Biochemist: What surface does this minibinder cover on the target, a CarD-like/TRCF RNAP-interacting domain-containing protein from Eubacteriales?

Structural biologist: A mostly helical one, where leucines and isoleucines lie among histidines and charged side chains. All structures and outcomes here come from computation, not from experiment.

Biochemist: The target sequence is MYIVGDFVLHSTSGVCKIEDIREENFTEQKRNYYVLHPIIDGNKSTIYVPVDTQKCPFRKLLKKVEIHQVIAESLKENIEWIDSNNIRKVTYSDILHSDNTSKIIAMIVCLHERKKAVNDNGKKFSIMDEQLLNDAEKRIHQEFSYVLSIKEQEVPEYIIGRLCKTQ

The binder starts as QKLTAKELHRLAAWFEFYGQANGSDETRERLRAKISAKFGSDFDKALEKAKKKKKDDDDDDDDDDDDDDDDDD

The two are predicted to dock like this:
Amino acid sequence: MYIVGDFVLHSTSGVCKIEDIREENFTEQKRNYYVLHPIIDGNKSTIYVPVDTQKCPFRKLLKKVEIHQVIAESLKENIEWIDSNNIRKVTYSDILHSDNTSKIIAMIVCLHERKKAVNDNGKKFSIMDEQLLNDAEKRIHQEFSYVLSIKEQEVPEYIIGRLCKTQ
Amino acid sequence: QKLTAKELHRLAAWFEFYGQANGSDETRERLRAKISAKFGSDFDKALEKAKKKKKDDDDDDDDDDDDDDDDDD
Repeated sequence: MYIVGDFVLHSTSGVCKIEDIREENFTEQKRNYYVLHPIIDGNKSTIYVPVDTQKCPFRKLLKKVEIHQVIAESLKENIEWIDSNNIRKVTYSDILHSDNTSKIIAMIVCLHERKKAVNDNGKKFSIMDEQLLNDAEKRIHQEFSYVLSIKEQEVPEYIIGRLCKTQ
Repeated sequence: QKLTAKELHRLAAWFEFYGQANGSDETRERLRAKISAKFGSDFDKALEKAKKKKKDDDDDDDDDDDDDDDDDD
């Protein structure tokens, strides 16, 4: 399915390279594993994923055309601010950990808008919401910057440029 | 190619609040002009509403009755 040298997005570790596929005996049975290394500087983890796992924790990176599609779709996503802190935490965390990139983009915008409104009124944006926003941005910026060959800081401008194109 | 009011609000919020952190003033103004040319006065209105939210819409926080922000912290 995947081969050595492939770049993938891991659910918690970000963009990784498949460095090897090899047999290991971690559980007293020999199994074949993908050996993943995150590409982000300072992350020296090695991640082992069984080749025959039923729930794969990584996926192919989006292609450029698919990135453009999910950006356009993000305007149509129905992500609204949720007033209840408990419901918001669960709902937005589920979106963050999903593979639904267009919803994650829409959530980022919703959180930014709320953060500015709260800060402008002299109130504190909650630590929970700030962490959700940072994690969501990190996930989007890392994948998009890698695939599009741009700097991570250029991703927001790229997104709005694409949003202004219809079709 | 026409956006709904909600979609247009989201685009205006993106421009005003998210993109601003990462662009130069020149790049941001060029982008604003491009968006305004494409979507016309509807975008200009949405952008003005987003800017006014900084001043006027804070009282909606006081109207939220099931969200107990003093106890969450």

Structural biologist: The binder ends at residue 73, and every higher-numbered residue we name is the target's. Each trial is compared with the parent sequence, the best design so far.

Biochemist: The first trial puts glutamine in place of Leu11, which rests on target Ile160 and Leu163, and histidine in place of Ala13, which grazes Val109 and Glu113. Is the target predicted to be held more firmly?

Structural biologist: No, less firmly, and no reliable pose emerges. Both mutations are in the first helix; glutamine may suit its hydrophobic neighbours poorly, or histidine may crowd the interface.

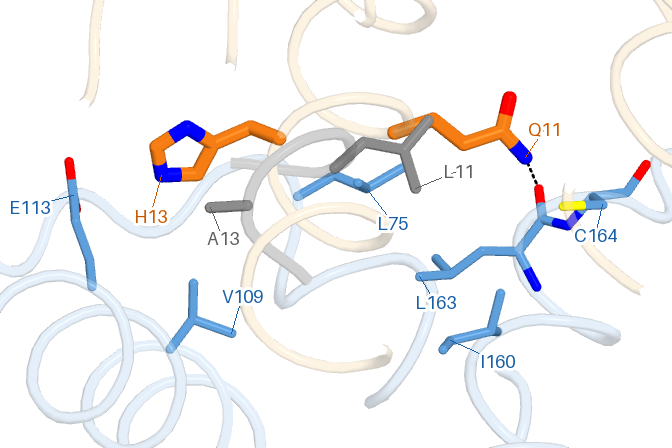
Glutamine at 11 and histidine at 13 with target Val109, Glu113, Ile160 and Leu163; old side chains are gray, new ones orange and target residues blue. Each close-up shows one of several predicted models, with close polar atoms joined by dashes; some don't hold up in repeat predictions, and the text doesn't count them.

Biochemist: Does asparagine in place of Asp72, a tail residue without steady target contact, improve predicted binding?

Structural biologist: It is about the same, so the parent sequence stays. Asparagine finds no partner either, which probably explains why the charge matters little.

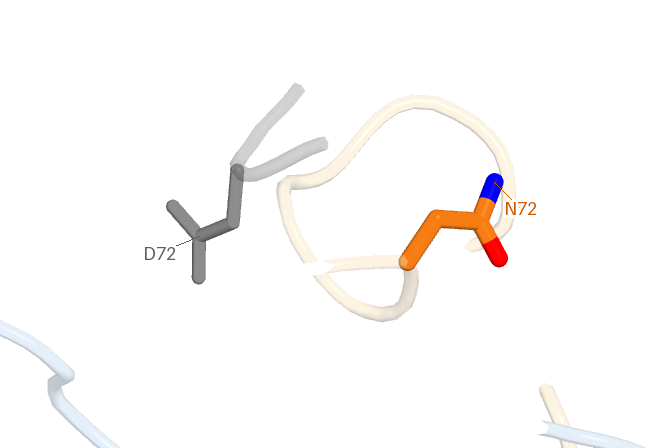
Asparagine in place of Asp72, the old binder overlaid on the new pose, with no target residue close enough to draw.

Biochemist: Trp14 lies against Ile105, Val109, Ile159, Ile160 and Leu163 and hydrogen-bonds to Pro156's backbone, while Asp61 brushes Lys123. What do leucine in place of Trp14 and asparagine in place of Asp61 do to predicted affinity?

Structural biologist: They raise it, and both enter the parent sequence. Leucine keeps Val109, Ile159 and Ile160; asparagine only grazes Arg114. A smaller hydrophobe may fit more comfortably, but contacts are mostly lost and don't explain the gain.

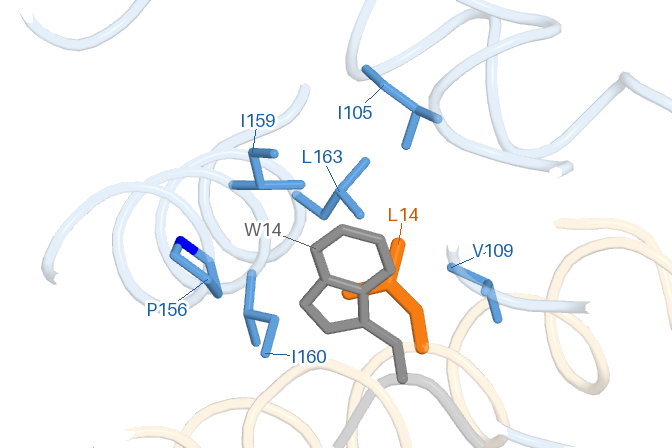
Leucine in place of Trp14, with target Val109, Ile159 and Ile160.

Biochemist: Briefly: histidine in place of Phe17, which lies against His112, Glu113 and Lys116, plus tyrosine in place of the second helix's unengaged Lys34?

Structural biologist: They greatly impair predicted binding, leaving no trustworthy pose. I suspect the loss of phenylalanine's nonpolar face, though this pair cannot isolate it.

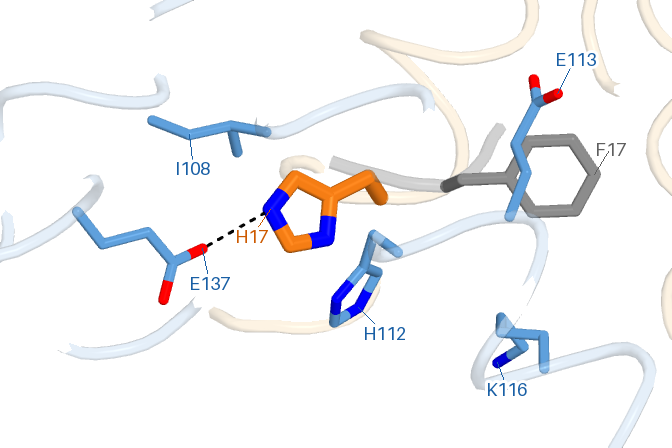
Histidine in place of Phe17, with target His112, Glu113 and Lys116.

Biochemist: Take aspartate in place of Glu7, alanine in place of Phe17 and glutamine in place of Ala21. Glu7 touches Leu75, Phe17 has those same partners, and Ala21 skims Pro156. Gain or loss?

Structural biologist: Seemingly a large loss, with the predicted placement uncertain. Alanine cannot cover what the ring did, but the other mutations could contribute.

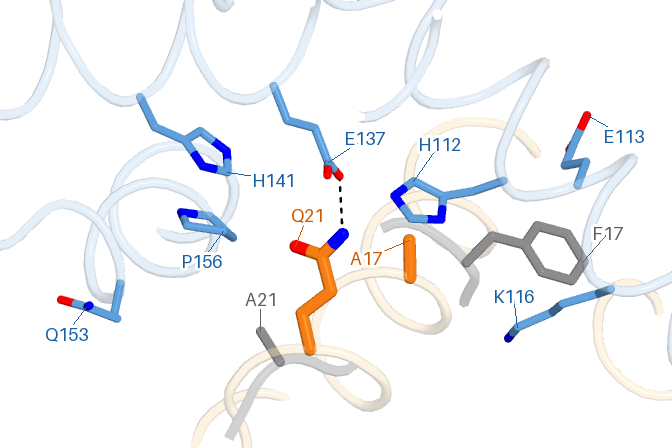
Alanine at 17 and glutamine at 21, with target His112, Glu113, Lys116 and Pro156.

Biochemist: Phe39, in the second helix, just reaches Leu163 and Cys164; Asp57, in the third, has no steady partner. Would valine in place of Phe39 and phenylalanine in place of Asp57 enhance or reduce affinity?

Structural biologist: They are expected to reduce it. Valine meets Cys164 and phenylalanine grazes Asn121, but the binder moves. Leu14 loses Ile159 and Leu31 loses Ile160, which may outweigh the additions.

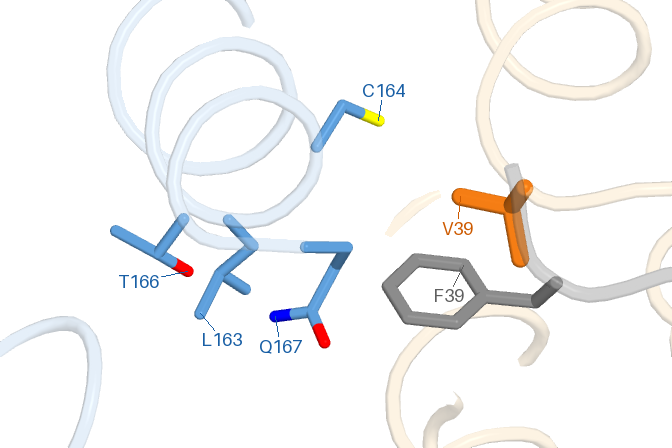
Valine in place of Phe39, with target Leu163 and Cys164.

Biochemist: Asn22, ending the first helix, hardly reaches Gln153. Does histidine in place of Asn22 hold the target more firmly?

Structural biologist: Yes, far more firmly in the prediction, and it is carried forward. Histidine hydrogen-bonds to Glu137 and lies against Pro156, while a shifted pose brings Leu11 onto Leu75 and Leu14 onto Leu163. The ring plausibly suits this spot by offering both a hydrogen-bond donor and a flat face.

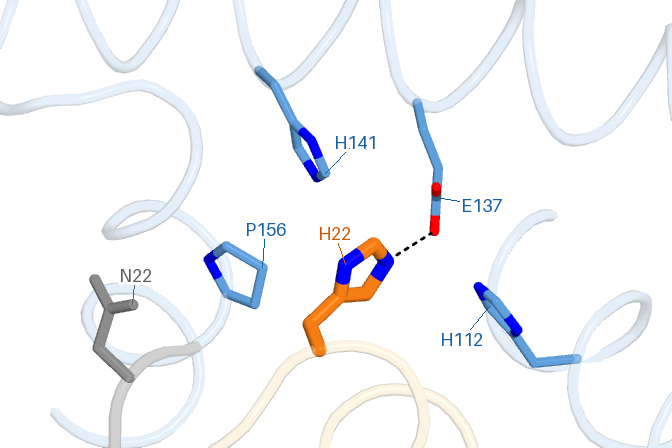
Histidine in place of Asn22, with target Glu137 and Pro156, the old binder overlaid on the new pose.

Biochemist: Now asparagine in place of that His22, arginine in place of Lys55 and glycine in place of Asp60, the latter pair lacking steady contacts. An improvement?

Structural biologist: No, a large predicted regression. Asparagine retains Pro156 but loses Glu137, arginine merely brushes Asn121, and glycine stays unengaged. Given the previous trial, removing histidine is the likeliest cause.

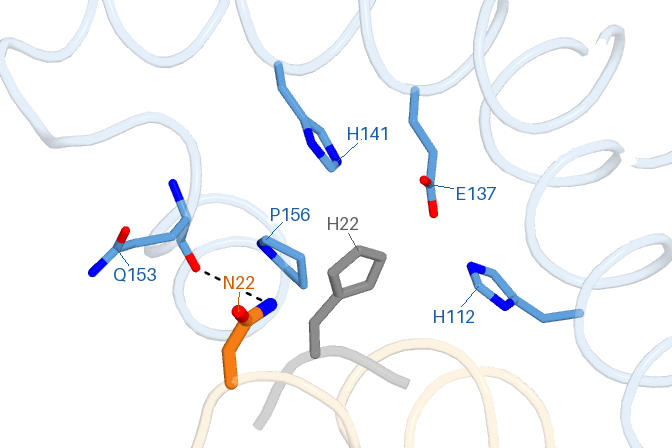
Asparagine in place of His22, with target Glu137 and Pro156.

Biochemist: Leu3 touches Leu75, Phe15 touches Ile160, and Phe17 still covers His112, Glu113 and Lys116. What do valine in place of Leu3, valine in place of Phe15 and glutamine in place of Phe17 do?

Structural biologist: They sharply reduce predicted affinity, and no dependable pose remains. Each trims nonpolar surface, so the blame may be shared.

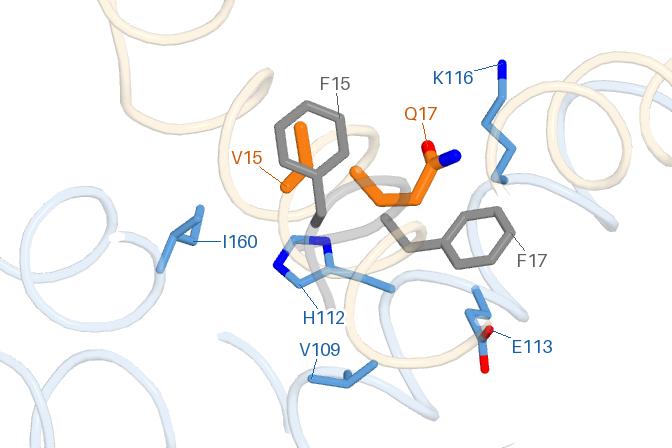
Glutamine at 17 and valine at 15, with target His112, Glu113, Lys116 and Ile160.

Biochemist: And arginine in place of Phe17 alone, starting from those same contacts?

Structural biologist: It impairs predicted binding severely. Arginine keeps the ring's partners but brings positive charge near Lys116, and binder Lys53 loses its salt bridge to Glu113. Repulsion probably adds to the cost of losing the phenyl ring.

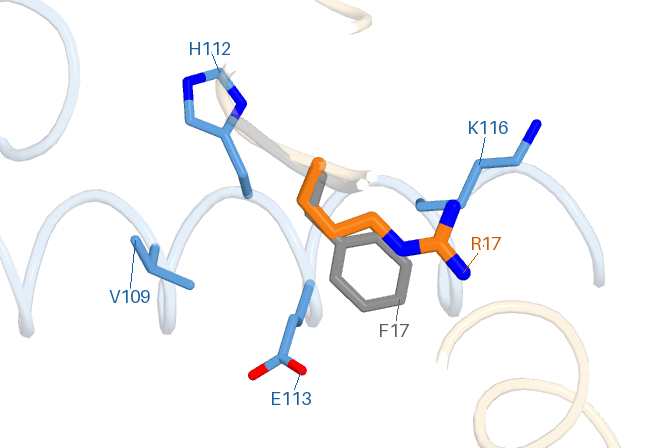
Arginine in place of Phe17, with target His112, Glu113 and Lys116.

Biochemist: Gln1 touches Gln167, Ala21 touches His112, and Lys53 pairs with Glu113. Are isoleucine in place of Gln1, valine in place of Ala21 and glutamate in place of Lys53 a gain or a loss?

Structural biologist: Seemingly a large loss in modelled binding. Isoleucine keeps Gln167, but valine loses His112, and glutamate only skirts Lys116 and Asp120. The charge reversal removes the salt bridge, and branched valine may fit poorly; either could matter.

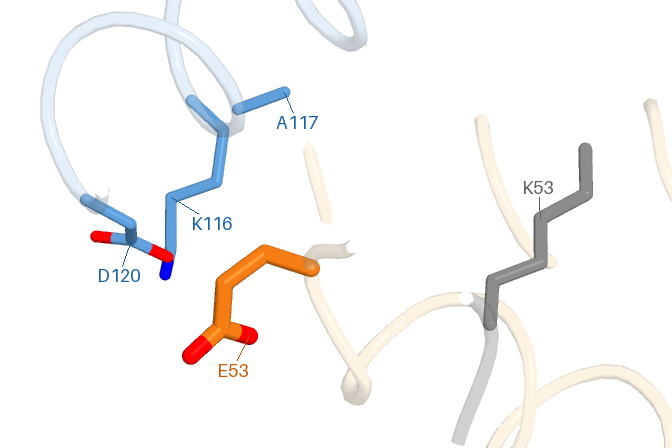
Glutamate in place of Lys53, with target Lys116 and Asp120, the old binder overlaid on the new pose.

Biochemist: Glu7 touches Leu75 and Lys76. Tyr18 nestles among Ile108, His112, Pro156 and Ile159 and hydrogen-bonds to His141; Phe39 grazes Leu163 and Thr166. Are isoleucine in place of Glu7, methionine in place of Tyr18 and threonine in place of Phe39 enhancing or reducing?

Structural biologist: Expected to be strongly reducing, with no credible pose. Methionine lacks tyrosine's ring and hydroxyl, making it my suspect, though it isn't tested alone.

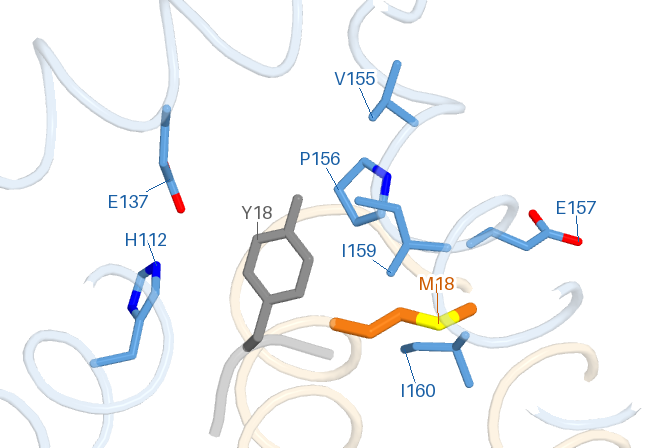
Methionine in place of Tyr18, laid onto the earlier pose, with target His112, Pro156 and Ile159.

Biochemist: Leu3 rests on Leu75, Arg10 hydrogen-bonds to the Leu75 and Glu77 backbone, and Ala21 meets His112. Do threonine in place of Leu3, lysine in place of Arg10 and glutamine in place of Ala21 tighten binding?

Structural biologist: No, it is predicted to be much weaker. Threonine disengages, lysine keeps only the Glu77 hydrogen bond, and glutamine hardly reaches His112. The pose shifts and His22 loses its bond to Glu137, so the damage may be partly indirect.

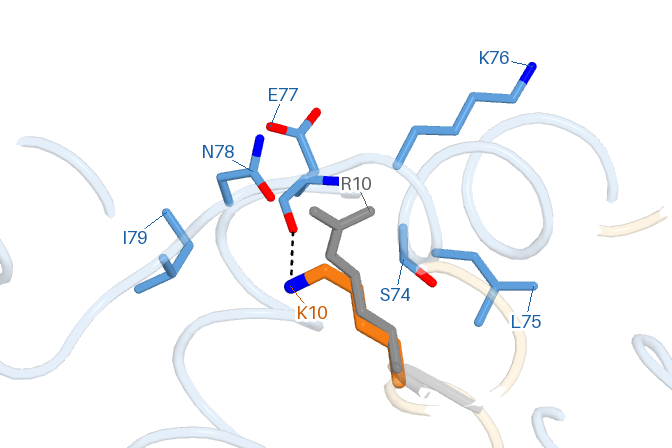
Lysine in place of Arg10, with target Leu75 and Glu77.

Biochemist: Is histidine in place of Phe17, by itself, an improvement on that ring's contacts with His112, Glu113 and Lys116?

Structural biologist: No, a large predicted regression. Histidine turns toward Ile108 and Leu133 and hydrogen-bonds to His112 and Glu137. The binder moves, and Leu14 leaves Leu163. The new bonds apparently cannot repay the lost packing.

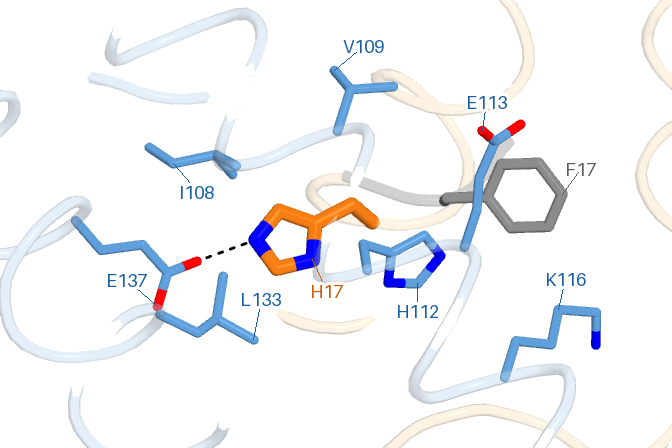
Histidine in place of Phe17, with target Ile108, His112, Leu133 and Glu137.

Biochemist: Leu14 sits among Val109, Ile159, Ile160 and Leu163, Phe17 is as before, and His22 bonds to Glu137. What about asparagine in place of Leu14, tryptophan in place of Phe17 and lysine in place of His22?

Structural biologist: Predicted affinity falls steeply. Asparagine keeps only Leu163, and lysine disengages. Tryptophan reaches Ile108, Val109 and Ile159, while Tyr18 loses Ile108 and its His141 bond. The larger ring may displace tyrosine, though the other losses also offer an explanation.

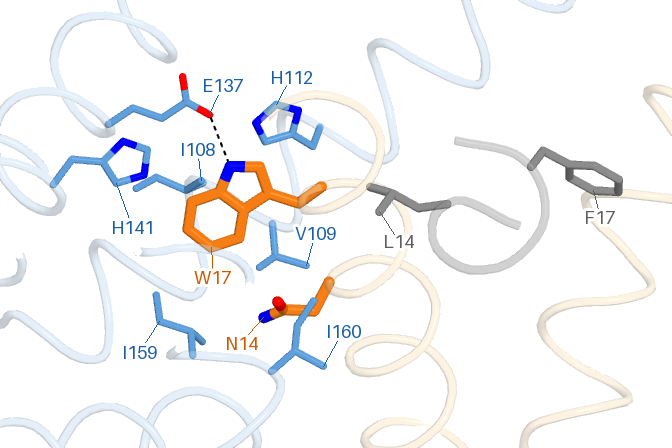
Tryptophan at 17 and asparagine at 14, with target Ile108, Val109, His112 and Ile159, the old binder overlaid on the new pose.

Biochemist: Briefly: alanine in place of the unengaged Asp56, and proline in place of Asp59, which brushes Arg114?

Structural biologist: Essentially no predicted effect, so neither is kept. Neither new residue contacts the target steadily, suggesting that this part of the third helix contributes little.

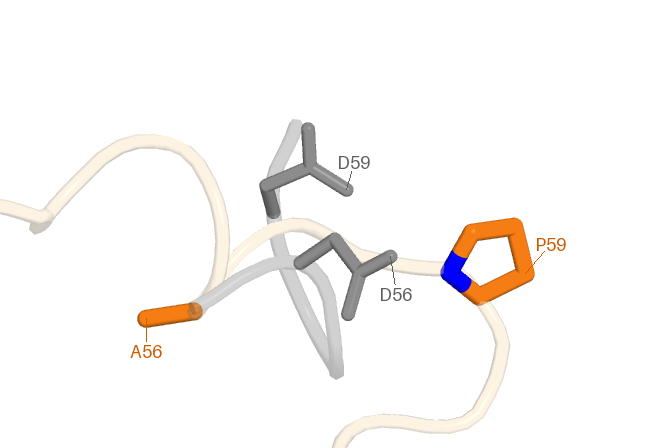
Proline at 59 and alanine at 56, the old binder overlaid on the new pose, with no target residue close enough to draw.

Biochemist: Phe15 touches Ile160, the loop residue Gly23 has no steady partner, and Phe39 grazes Leu163 and Thr166. Are leucine in place of Phe15, leucine in place of Gly23 and tyrosine in place of Phe39 a gain or a loss?

Structural biologist: Seemingly a gain in predicted binding, and all join the parent sequence. Leu15 keeps Ile160, Tyr39 brushes Leu163, and Leu23 adds packing against Pro156 and Glu157. That extra cover may be responsible, although it isn't isolated. Lys53's salt bridge disappears, so it seems dispensable.

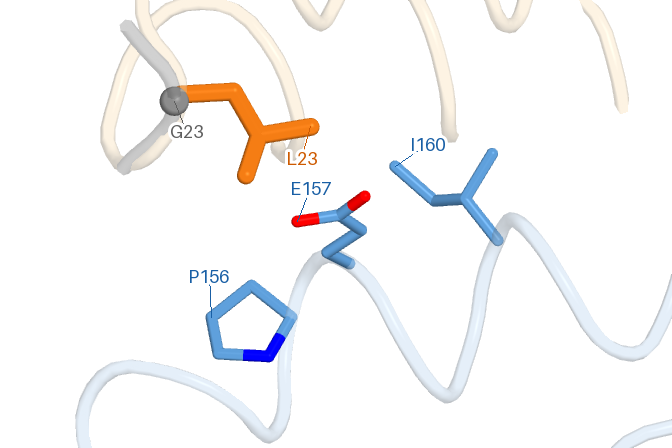
Leucine in place of Gly23, with target Pro156 and Glu157.

Biochemist: Leu3 rests on Leu75, and Leu15 on Ile160. Are serine in place of Leu3 and alanine in place of Leu15 enhancing or reducing?

Structural biologist: Expected to be strongly reducing, and the pose becomes unreliable. Both side chains are probably too short to cover those hydrophobic partners.

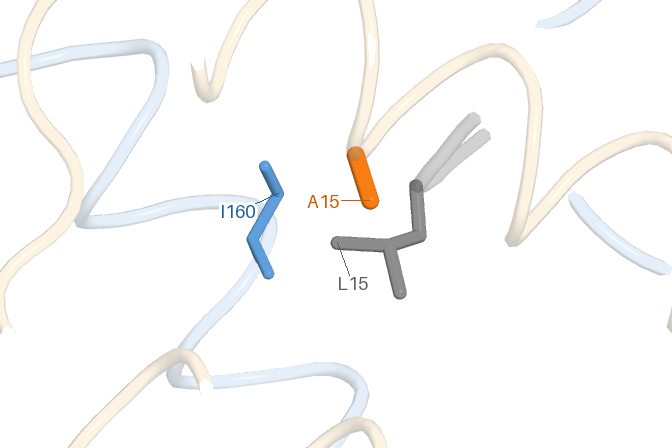
Alanine in place of Leu15, with target Ile160.

Biochemist: Arg10 still bonds to the Leu75 and Glu77 backbone, and Glu16 skims Lys116. Do methionine in place of Arg10 and glutamine in place of Glu16 hold the target more firmly?

Structural biologist: No, about as firmly in the prediction, and the parent sequence stands. Glutamine disengages, while methionine settles against Leu75, Ala106 and Val109. Hydrophobic packing seemingly compensates for the lost hydrogen bonds.

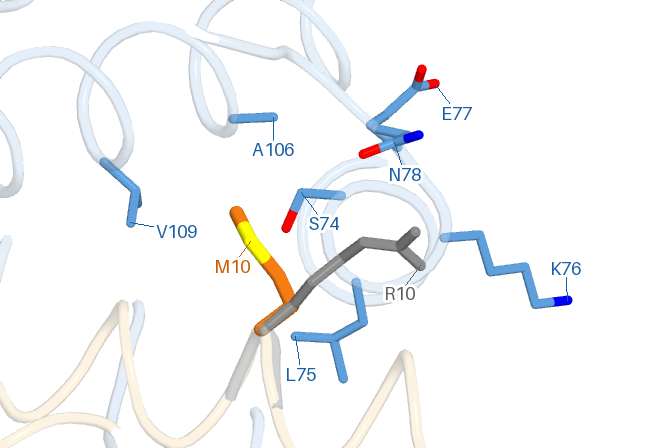
Methionine in place of Arg10, with target Leu75, Ala106 and Val109.

Biochemist: Which design is best overall?

Structural biologist: The one carrying Leu14, Leu15, His22, Leu23, Tyr39 and Asn61, predicted to bind far better than the start, with a confident interface. Its sequence is QKLTAKELHRLAALLEFYGQAHLSDETRERLRAKISAKYGSDFDKALEKAKKKKKDDDDDNDDDDDDDDDDDD

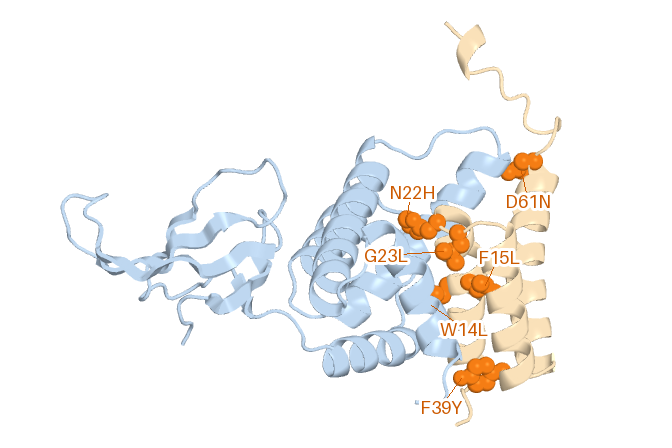
The final complex, target pale blue and binder pale orange, with side chains that differ from the start as orange spheres.

Biochemist: So what does this target want?

Structural biologist: The predictions favor a first helix with leucines at 3, 11, 14 and 15 on or just before it, covering target Leu75, Val109, Ile160 and Leu163. They favor phenylalanine at 17 across His112, Glu113 and Lys116, tyrosine at 18 bonding to His141, and small alanine at 21. Histidine at 22, bonding to Glu137, has the clearest support as a single gain, and leucine at 23 extends the cover over Pro156. The second helix adds packing on Ile160 and Cys164. Position 10 appears to accept arginine or methionine, and the acidic tail seems fairly indifferent where tested.

They disfavor arginine or histidine at 17 and, less certainly because the mutations came in groups, very small or polar replacements for the leucines, more bulk at 21, and losing the rings at 18 and 22.